Engineer: The target is superoxide dismutase [Cu-Zn] from Eubacteriales.

Target sequence: MQNEQAEQNLYETAGAEQTERSERSETRSSVNRFAYMSAEAPALRGELRGSADHPTAEGSIFAYWLDGALYLQAELLGLPPDRVFGFHIHDGIICGSPDSGGASGAFAEAGPHLSLCPEGTWCGRHPYHAGNLPPIISDSDGYAAMEVYIGKALISDYSGKPIILHDMSDDFSTQPSGGSGKRIACGIFTEVL

Starting minibinder: MEIYLKKEDFPTIADAMKFVAEELEKAKTFKDKIFAQRILELLIAMLFGGEGFNKNFKFKSEQ

Co-folded model of the target and the binder:
């Protein structure tokens, strides 16, 4: 049913250096990068802000309801440059303290990664749980973008949930967080009406 | 850069995600890291879509 060859060709084309350089140039006009990839308005929006140790970090994430799935688009700025960061939706209701110096670290009240237990399809260990997202990769200017489809997730599953950027990469294997380390930015998904 | 995901080497999509994450970490350039990220975006979409591997995938970025 789905055209897997077209998807393979798309990713090969999307990996071309021309696309990356064009997107970086247009990042200063961030609206143009993602503004019209979907004809529909987003269903959810999250605004991320950095921890006390990362005060310049900020970002936006949007969720669009498309063809029975959520389509997520994230854009982040002010990051440490040339780095790879784990990126997850968590199961709490608030971000909590941005202070990195405490015993629990920044954003501890955001809780563990989102898992839709016991009734959700994505009730499981990392990387099978619903909070699992592709990594964030910053360029030399500290800019990053990411997009992904999250199948079988509902708007209500993510609404009100924290979104956390981690300071180390996610290996998609180590429990519980892929070894992604400290939490350096957080925002909350809210419904857009 | 070239990433070849053979069905027999990766029993699950999660196994392939682990492998691609390792390749992402080893990549030396931003372009190659983004290429690996694009593959992870696809694999995560496949995982959440309930798909498993039913064929081999070969991804090549032009250098």
């Amino acid at each position: 049913m789905q055209n897997e060859q077209a998807e393979q060709n798309l990713y090969e084309t999307a990996g071309a250096e021309q696309t990356e350089r064009s997107e970086r140039s247009e990042t200063r006009s961030s609206v143009n990068r993602f503004a019209y990839m979907s004809a529909e308005a987003p269903a959810l929006r999250g605004e991320l802000r950095g921890s006390a140790d990362h005060p310049t970090a900020e970002g936006s994430i949007f969720a669009y309801w498309l063809d029975g799935a959520l389509y997520l688009q994230a854009e982040l700025l002010g990051l440490p440059p040339d780095r790879v960061f784990g990126f997850h939706i968590h199961d709490g209701i608030i971000c909590g303290s941005p202070d990195s110096g405490g015993a629990s670290g920044a954003f501890a009240e955001a809780g563990p990664h989102l898992s839709l237990c016991p009734e959700g399809t994505w009730c499981g260990r990392h990387p099978y749980h619903a909070g699992n997202l592709p990594p964030i990769i910053s360029d030399s200017d500290g800019y990053a973008a990411m997009e992904v489809y999250i199948g079988k997730a509902l708007i209500s599953d993510y609404s009100g949930k924290p979104i956390i950027l981690h300071d180390m990469s996610d290996d998609f294997s180590t429990q519980p967080s892929g070894g992604s380390g400290k939490r350096i930015a957080c925002g909350i998904f809210t419904e857009v009406l | 850069m070239e990433i070849y995901l053979k069905k027999e080497d990766f029993p699950t999509i999660a196994d392939a995600m682990k492998f691609v994450a390792e390749e992402l970490e080893k990549a030396k350039t931003f372009k190659d890291k983004i290429f690996a990220q694009r593959i992870l975006e696809l694999l995560i979409a496949m995982l959440f879509g309930g798909e498993g591997f039913n064929k081999n995938f070969k991804f090549k970025s032009e250098q």

Analyst: All structures and changes in binding here are computed predictions, with no measurement to confirm them.

Engineer: What does p.Phe30Tyr do, in the binder's second helix?

Analyst: The modelled interaction is essentially unchanged. Either ring rests against target Ile137, Ser138 and Asp139, and the added hydroxyl finds no new partner. The starting design remains the incumbent.

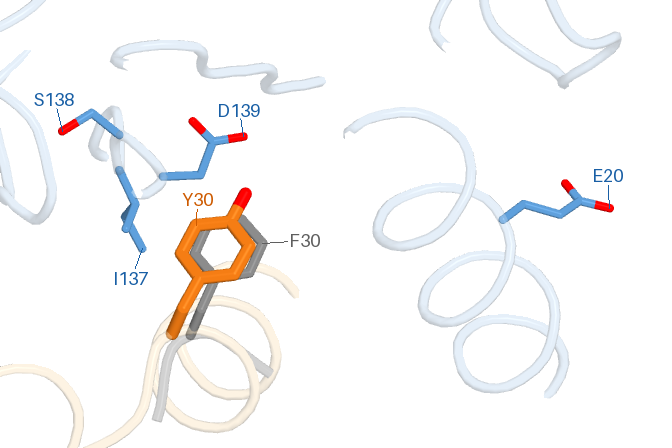
Binder p.Phe30Tyr, with the old side chain gray, the new one orange, and target Ile137, Ser138 and Asp139 blue. Throughout, dashed lines are the polar contacts of just the one model drawn; the text counts only contacts that most of the models share.

Engineer: And p.Glu62His, in the loop at the binder's end?

Analyst: Predicted binding holds level, so the incumbent stays. Neither side chain makes lasting contact with the target.

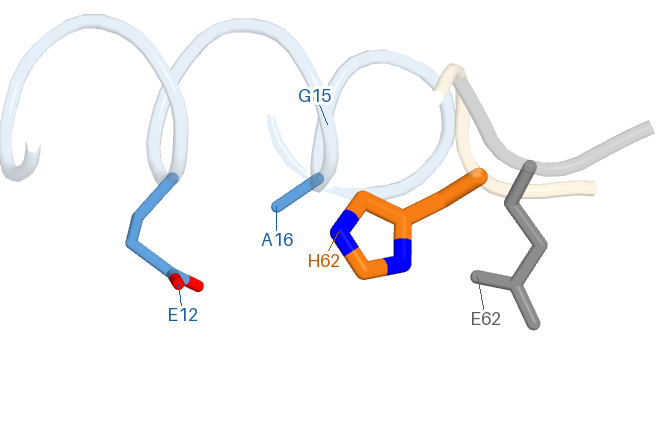
Binder p.Glu62His with target Glu12, Gly15 and Ala16.

Engineer: How about p.Lys31Ile, p.Gln37Val, p.Arg38Met and p.Phe48Thr, all in helix 2?

Analyst: The modelled interaction gets far weaker, and the set is dropped. The binder sits differently. Val37 cannot make glutamine's hydrogen bond to the target's Pro135 backbone, Met38 loses target Tyr11, and Thr48 gives up the packing against target Trp122, Ala130 and Ile150. Any of these losses could contribute.

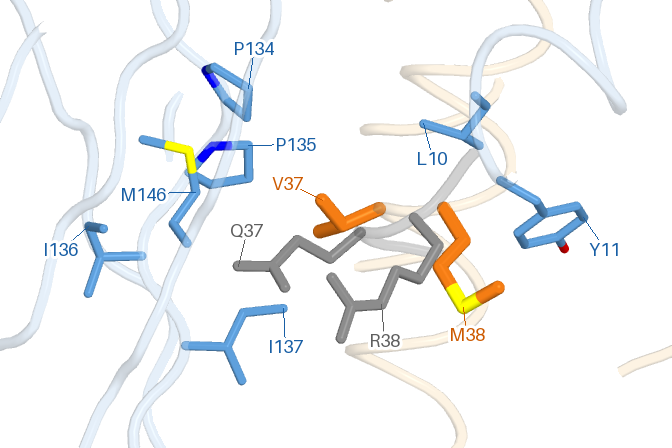
Binder p.Gln37Val and p.Arg38Met with target Tyr11, Pro135 and Ile137.

Engineer: What follows from p.Leu24Phe in helix 1, p.Leu42Ile and p.Ala45Met in helix 2, and p.Lys60Asn in strand 2?

Analyst: A much weaker modelled interaction, so none is kept. Phe24 adds target Pro135 to leucine's partners, Val84 and Ile137, while Met45 keeps target Tyr149 and adds Leu10. The binder shifts, perhaps to accommodate the extra bulk, but the contacts alone don't explain the decline.

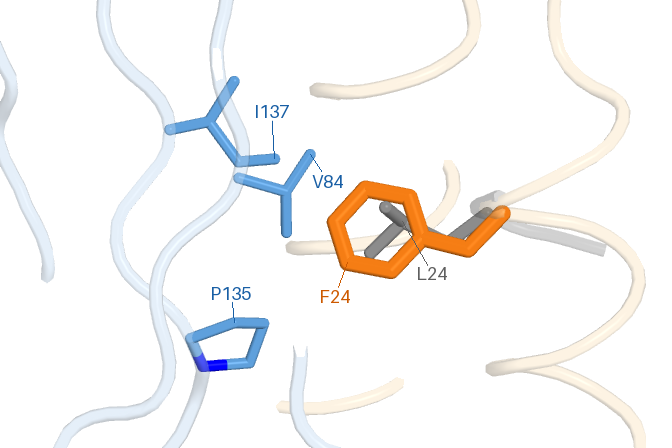
Binder p.Leu24Phe with target Val84, Pro135 and Ile137.

Engineer: What about p.Phe57Gln, in strand 2?

Analyst: Predicted strength is about the same, and the incumbent stands. The ring's contact with target Gln8 disappears, while binder Gln37 gains a hydrogen bond to the target's Ala145 backbone.

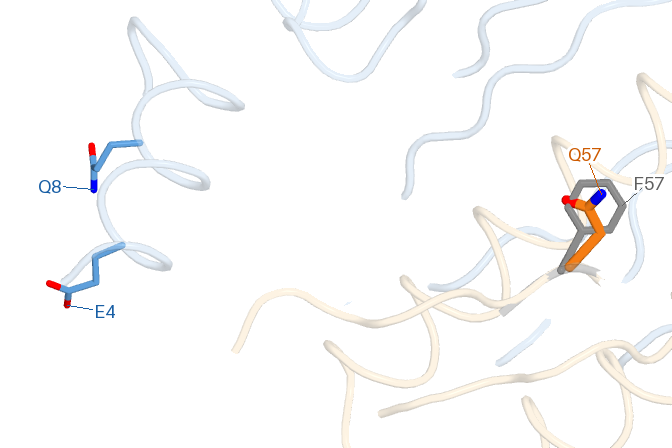
Binder p.Phe57Gln with target Glu4 and Gln8.

Engineer: And p.Ile39Met, in helix 2?

Analyst: The modelled interaction holds steady, so Ile39 stays. Neither residue engages the target. As the binder shifts, its Gln37 gains the bond to target Ala145 and its Lys33 leaves target Val84.

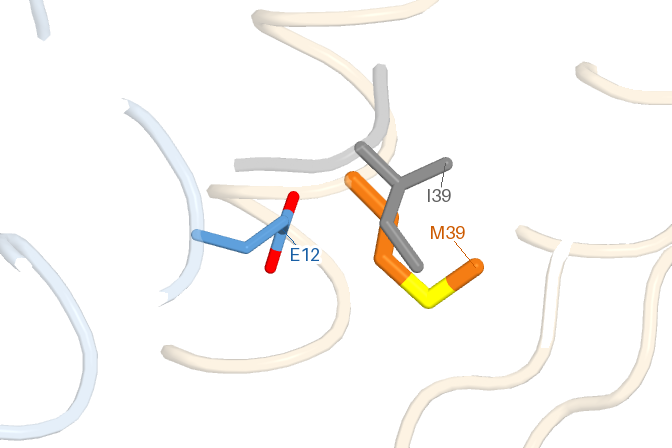
Binder p.Ile39Met with target Glu12.

Engineer: How does p.Lys60Arg fare, in strand 2?

Analyst: It makes no appreciable difference to predicted binding and isn't kept. One positive side chain replaces another, neither with a steady target partner.

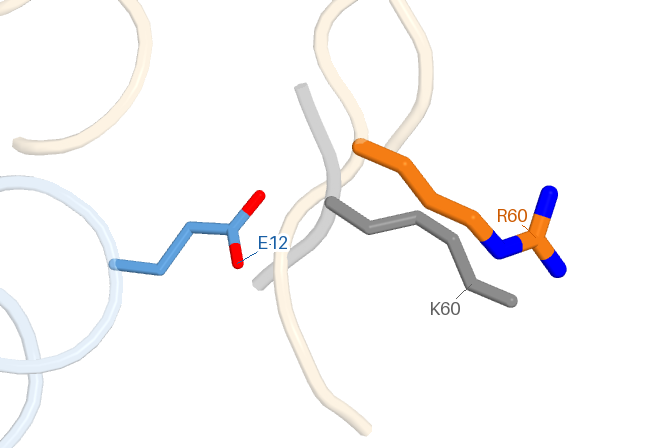
Binder p.Lys60Arg with target Glu12.

Engineer: What about p.Phe57Tyr, on the same strand?

Analyst: Modelled strength stays level, leaving the incumbent in place. Tyrosine loses target Gln8 just as glutamine does, suggesting that this contact matters little.

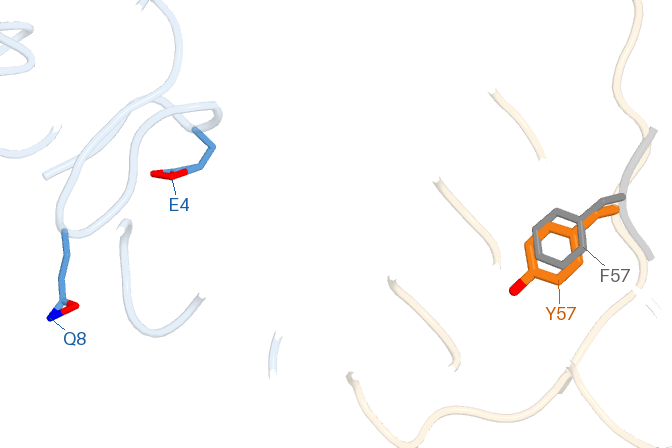
Binder p.Phe57Tyr with target Glu4 and Gln8.

Engineer: And p.Phe48His, in helix 2?

Analyst: The modelled interaction gets stronger, making this the new incumbent. Histidine loses target Trp122 but still lies against Ala130 and Ile150, and it hydrogen-bonds to the target's Asn132 backbone. A ring with polar nitrogens may suit this site because it can both pack and bond. Elsewhere, binder Gln37 bonds to target Ala145, binder Leu47 gains target Pro127, and binder Ile44 loses target Val148.

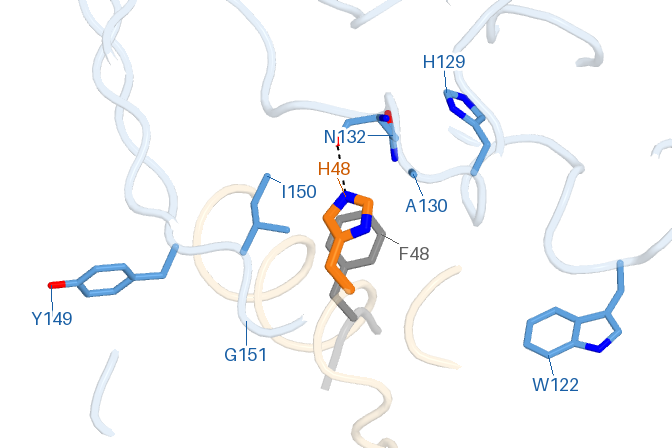
Binder p.Phe48His with target Trp122, Ala130, Asn132 and Ile150.

Engineer: What comes of p.Lys18Ala in helix 1, with p.Phe30Tyr, p.Ile44Thr and p.Gly49Ala in helix 2?

Analyst: A stronger modelled interaction, so all four join His48 in the incumbent. Lys18 leans on target Ser173, whereas Ala18 only grazes that loop. The smaller Thr44 keeps target Leu133 and Pro134 and trades Phe172 for Val148. Ala49 retains the backbone hydrogen bond to target Lys152 and may steady the helix better than glycine. Tyr30 keeps the same partners and is neutral alone in the first round. No single mutation can take the credit.

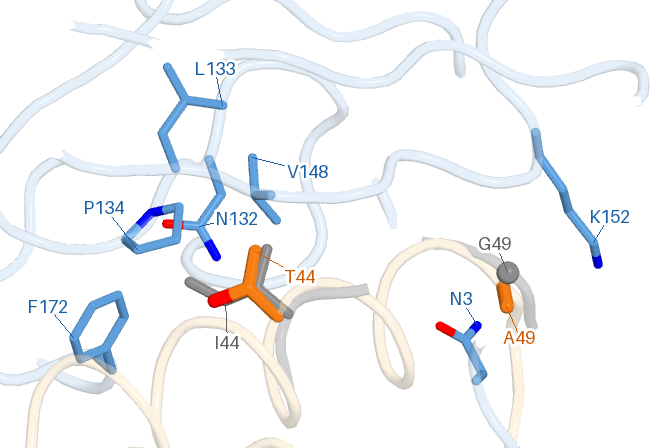
Binder p.Ile44Thr and p.Gly49Ala with target Leu133, Pro134, Val148, Lys152 and Phe172.

Engineer: How about p.Thr44Phe and p.Met46Asn in helix 2, p.Lys55His in a loop, and p.Lys60Leu in strand 2?

Analyst: They leave the modelled interaction far weaker and are discarded. Phe44 adds target Asn132 and Phe172 to threonine's partners, but the binder moves and its Gln37 loses the bond to target Ala145. The ring may be too bulky here. The other three positions have no steady target contact before or after, though they could affect the fold.

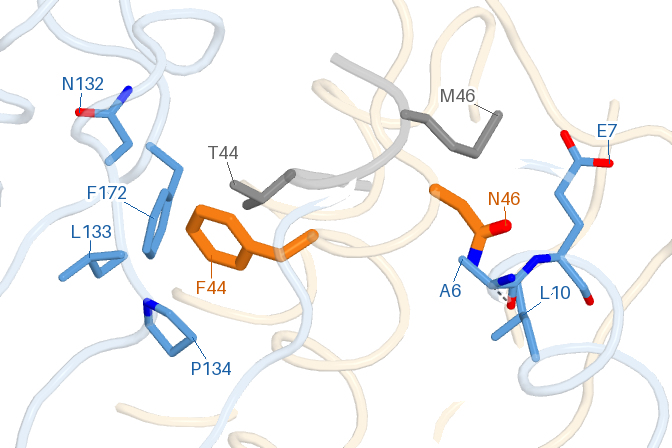
Binder p.Thr44Phe and p.Met46Asn with target Asn132, Leu133, Pro134 and Phe172.

Engineer: And p.Asn56Asp, in a loop?

Analyst: Predicted binding is much the same, so Asn56 stays. Neither the amide nor the charged replacement has a stable partner on the target.

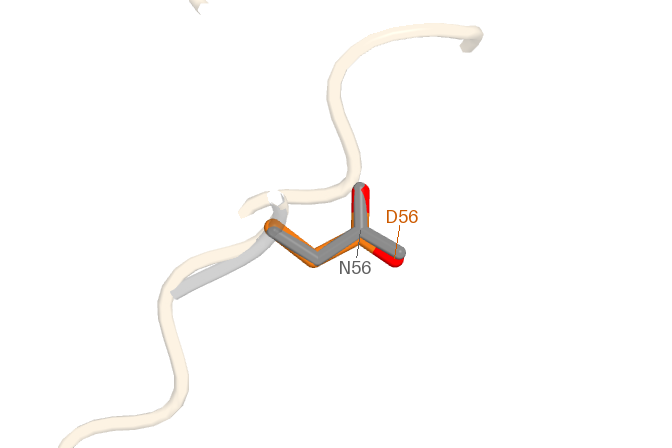
Binder p.Asn56Asp, with no target residue near enough to draw.

Engineer: What about p.Glu41Lys and p.His48Met in helix 2, with p.Phe57Tyr and p.Glu62His toward the chain's end?

Analyst: The modelled interaction weakens, and the incumbent holds. Its Glu41 forms a salt bridge with target Arg33. Lysine keeps the packing and the hydrogen bond to the target's Glu147 backbone, and removes a like-charge pairing with that residue, but forfeits the bridge. Met48 still touches target Ala130 and Ile150 without bonding to Asn132. Either polar loss may matter, while positions 57 and 62 remain unengaged.

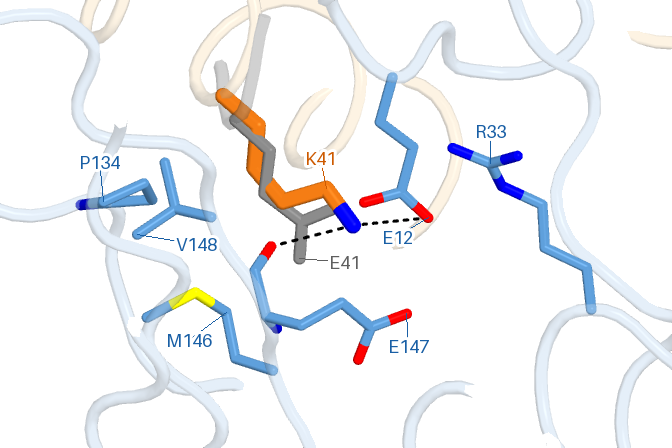
Binder p.Glu41Lys with target Arg33, Pro134, Met146 and Glu147.

Engineer: And p.Leu24Arg and p.Glu25Asp in helix 1, with p.Ile34Met and p.Leu42Tyr in helix 2?

Analyst: This round gives a much weaker modelled interaction and isn't carried forward. Arg24 loses target Pro135 and puts a charge against the nonpolar Val84 and Ile137, probably a poor match. The shorter Asp25 loses the hydrogen bond to target Ser169. Met34 keeps target Ile137, and Tyr42 newly reaches target Tyr11. Their separate effects are unresolved.

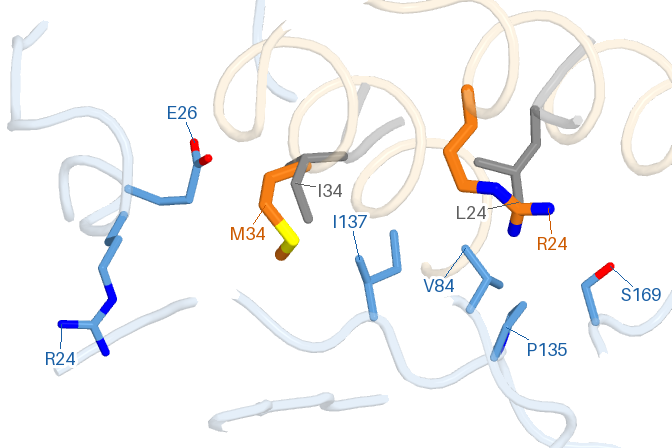
Binder p.Leu24Arg and p.Ile34Met with target Val84, Pro135, Ile137 and Ser169.

Engineer: What happens with p.Thr12Tyr in a loop, plus p.Arg38Gln, p.Glu41Tyr and p.Met46Asn in helix 2?

Analyst: The modelled interaction comes out weaker, so the incumbent stays. Tyr41 preserves the packing but loses both the salt bridge to target Arg33 and the bond to the target's Glu147 backbone. That may outweigh removing binder Arg38's positive charge from beside target Arg33. Position 12 only brushes target Tyr128 either way, and position 46 stays out of contact.

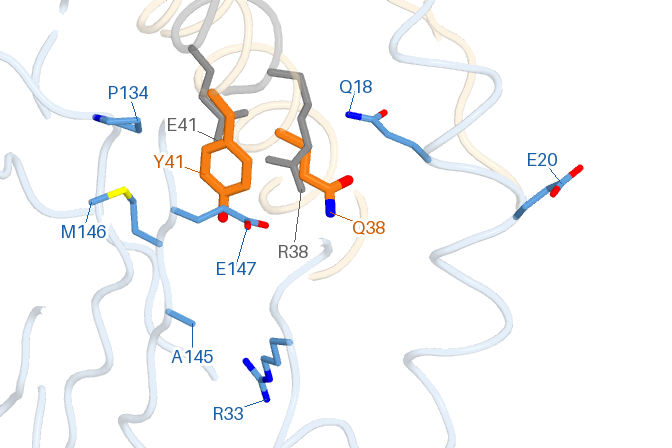
Binder p.Glu41Tyr and p.Arg38Gln with target Gln18, Arg33, Pro134 and Glu147.

Engineer: How about p.Ile34Phe, p.Thr44Arg and p.Leu47Phe in helix 2, with p.Lys60Phe in strand 2?

Analyst: Together they weaken the modelled interaction greatly and are dropped. Arg44 bonds to the target's Asn132 backbone but abandons Leu133, Pro134 and Val148, a nonpolar patch that probably disfavors a long, charged residue. Phe34 loosens the contact with target Ile137, Phe47 loses target Pro127, and binder Glu41 loses its salt bridge. Phe60 gains target Tyr11, which doesn't rescue the set.

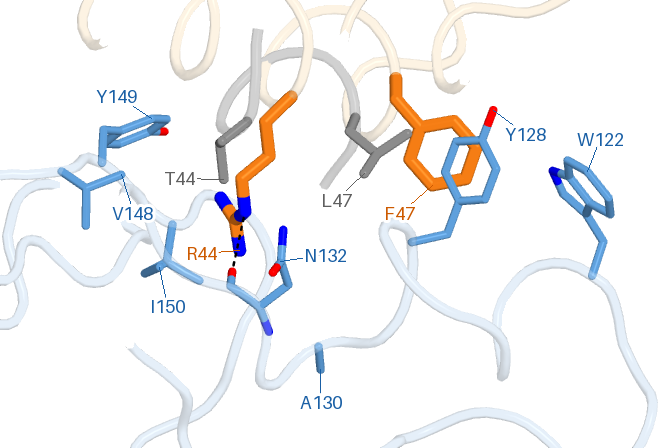
Binder p.Thr44Arg and p.Leu47Phe with target Tyr128, Asn132 and Val148.

Engineer: Which design is best overall?

Analyst: The one carrying p.Lys18Ala, p.Phe30Tyr, p.Ile44Thr, p.Phe48His and p.Gly49Ala. Its modelled interaction is far stronger than the starting design's, and its interface is predicted with confidence.

Final sequence: MEIYLKKEDFPTIADAMAFVAEELEKAKTYKDKIFAQRILELLTAMLHAGEGFNKNFKFKSEQ

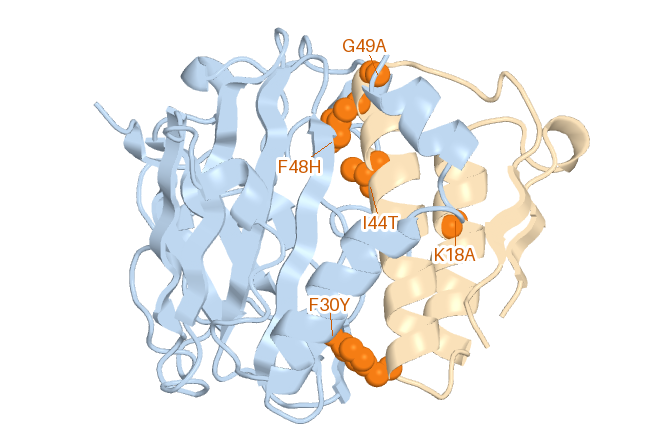
The final complex, with the target pale blue, the binder pale orange and the mutated side chains as orange spheres.

Engineer: What does this target want from a binder?

Analyst: The predictions favor two helices with close nonpolar packing and well-placed polar groups. Binder Leu24, Ile34 and Leu40 cover target Val84, Pro135, Ile137 and Phe172 between them, and binder Leu47 meets target Pro127 and Tyr128. Position 30 accepts phenylalanine or tyrosine.

The clearest preference is histidine at 48, which packs while bonding to the target's backbone. Evidence from combined mutations also favors glutamine at 37 and glutamate at 25 and 41 for their hydrogen bonds and the salt bridge to target Arg33, along with a compact residue such as threonine at 44.

The predictions disfavor sets that put phenylalanine or arginine at 24 or 44, shrink 48 to threonine, or replace the acid at 41, though none of those effects is isolated. Single mutations at 39, 56, 57, 60 and 62 change little, and extra contacts alone don't guarantee stronger predicted binding.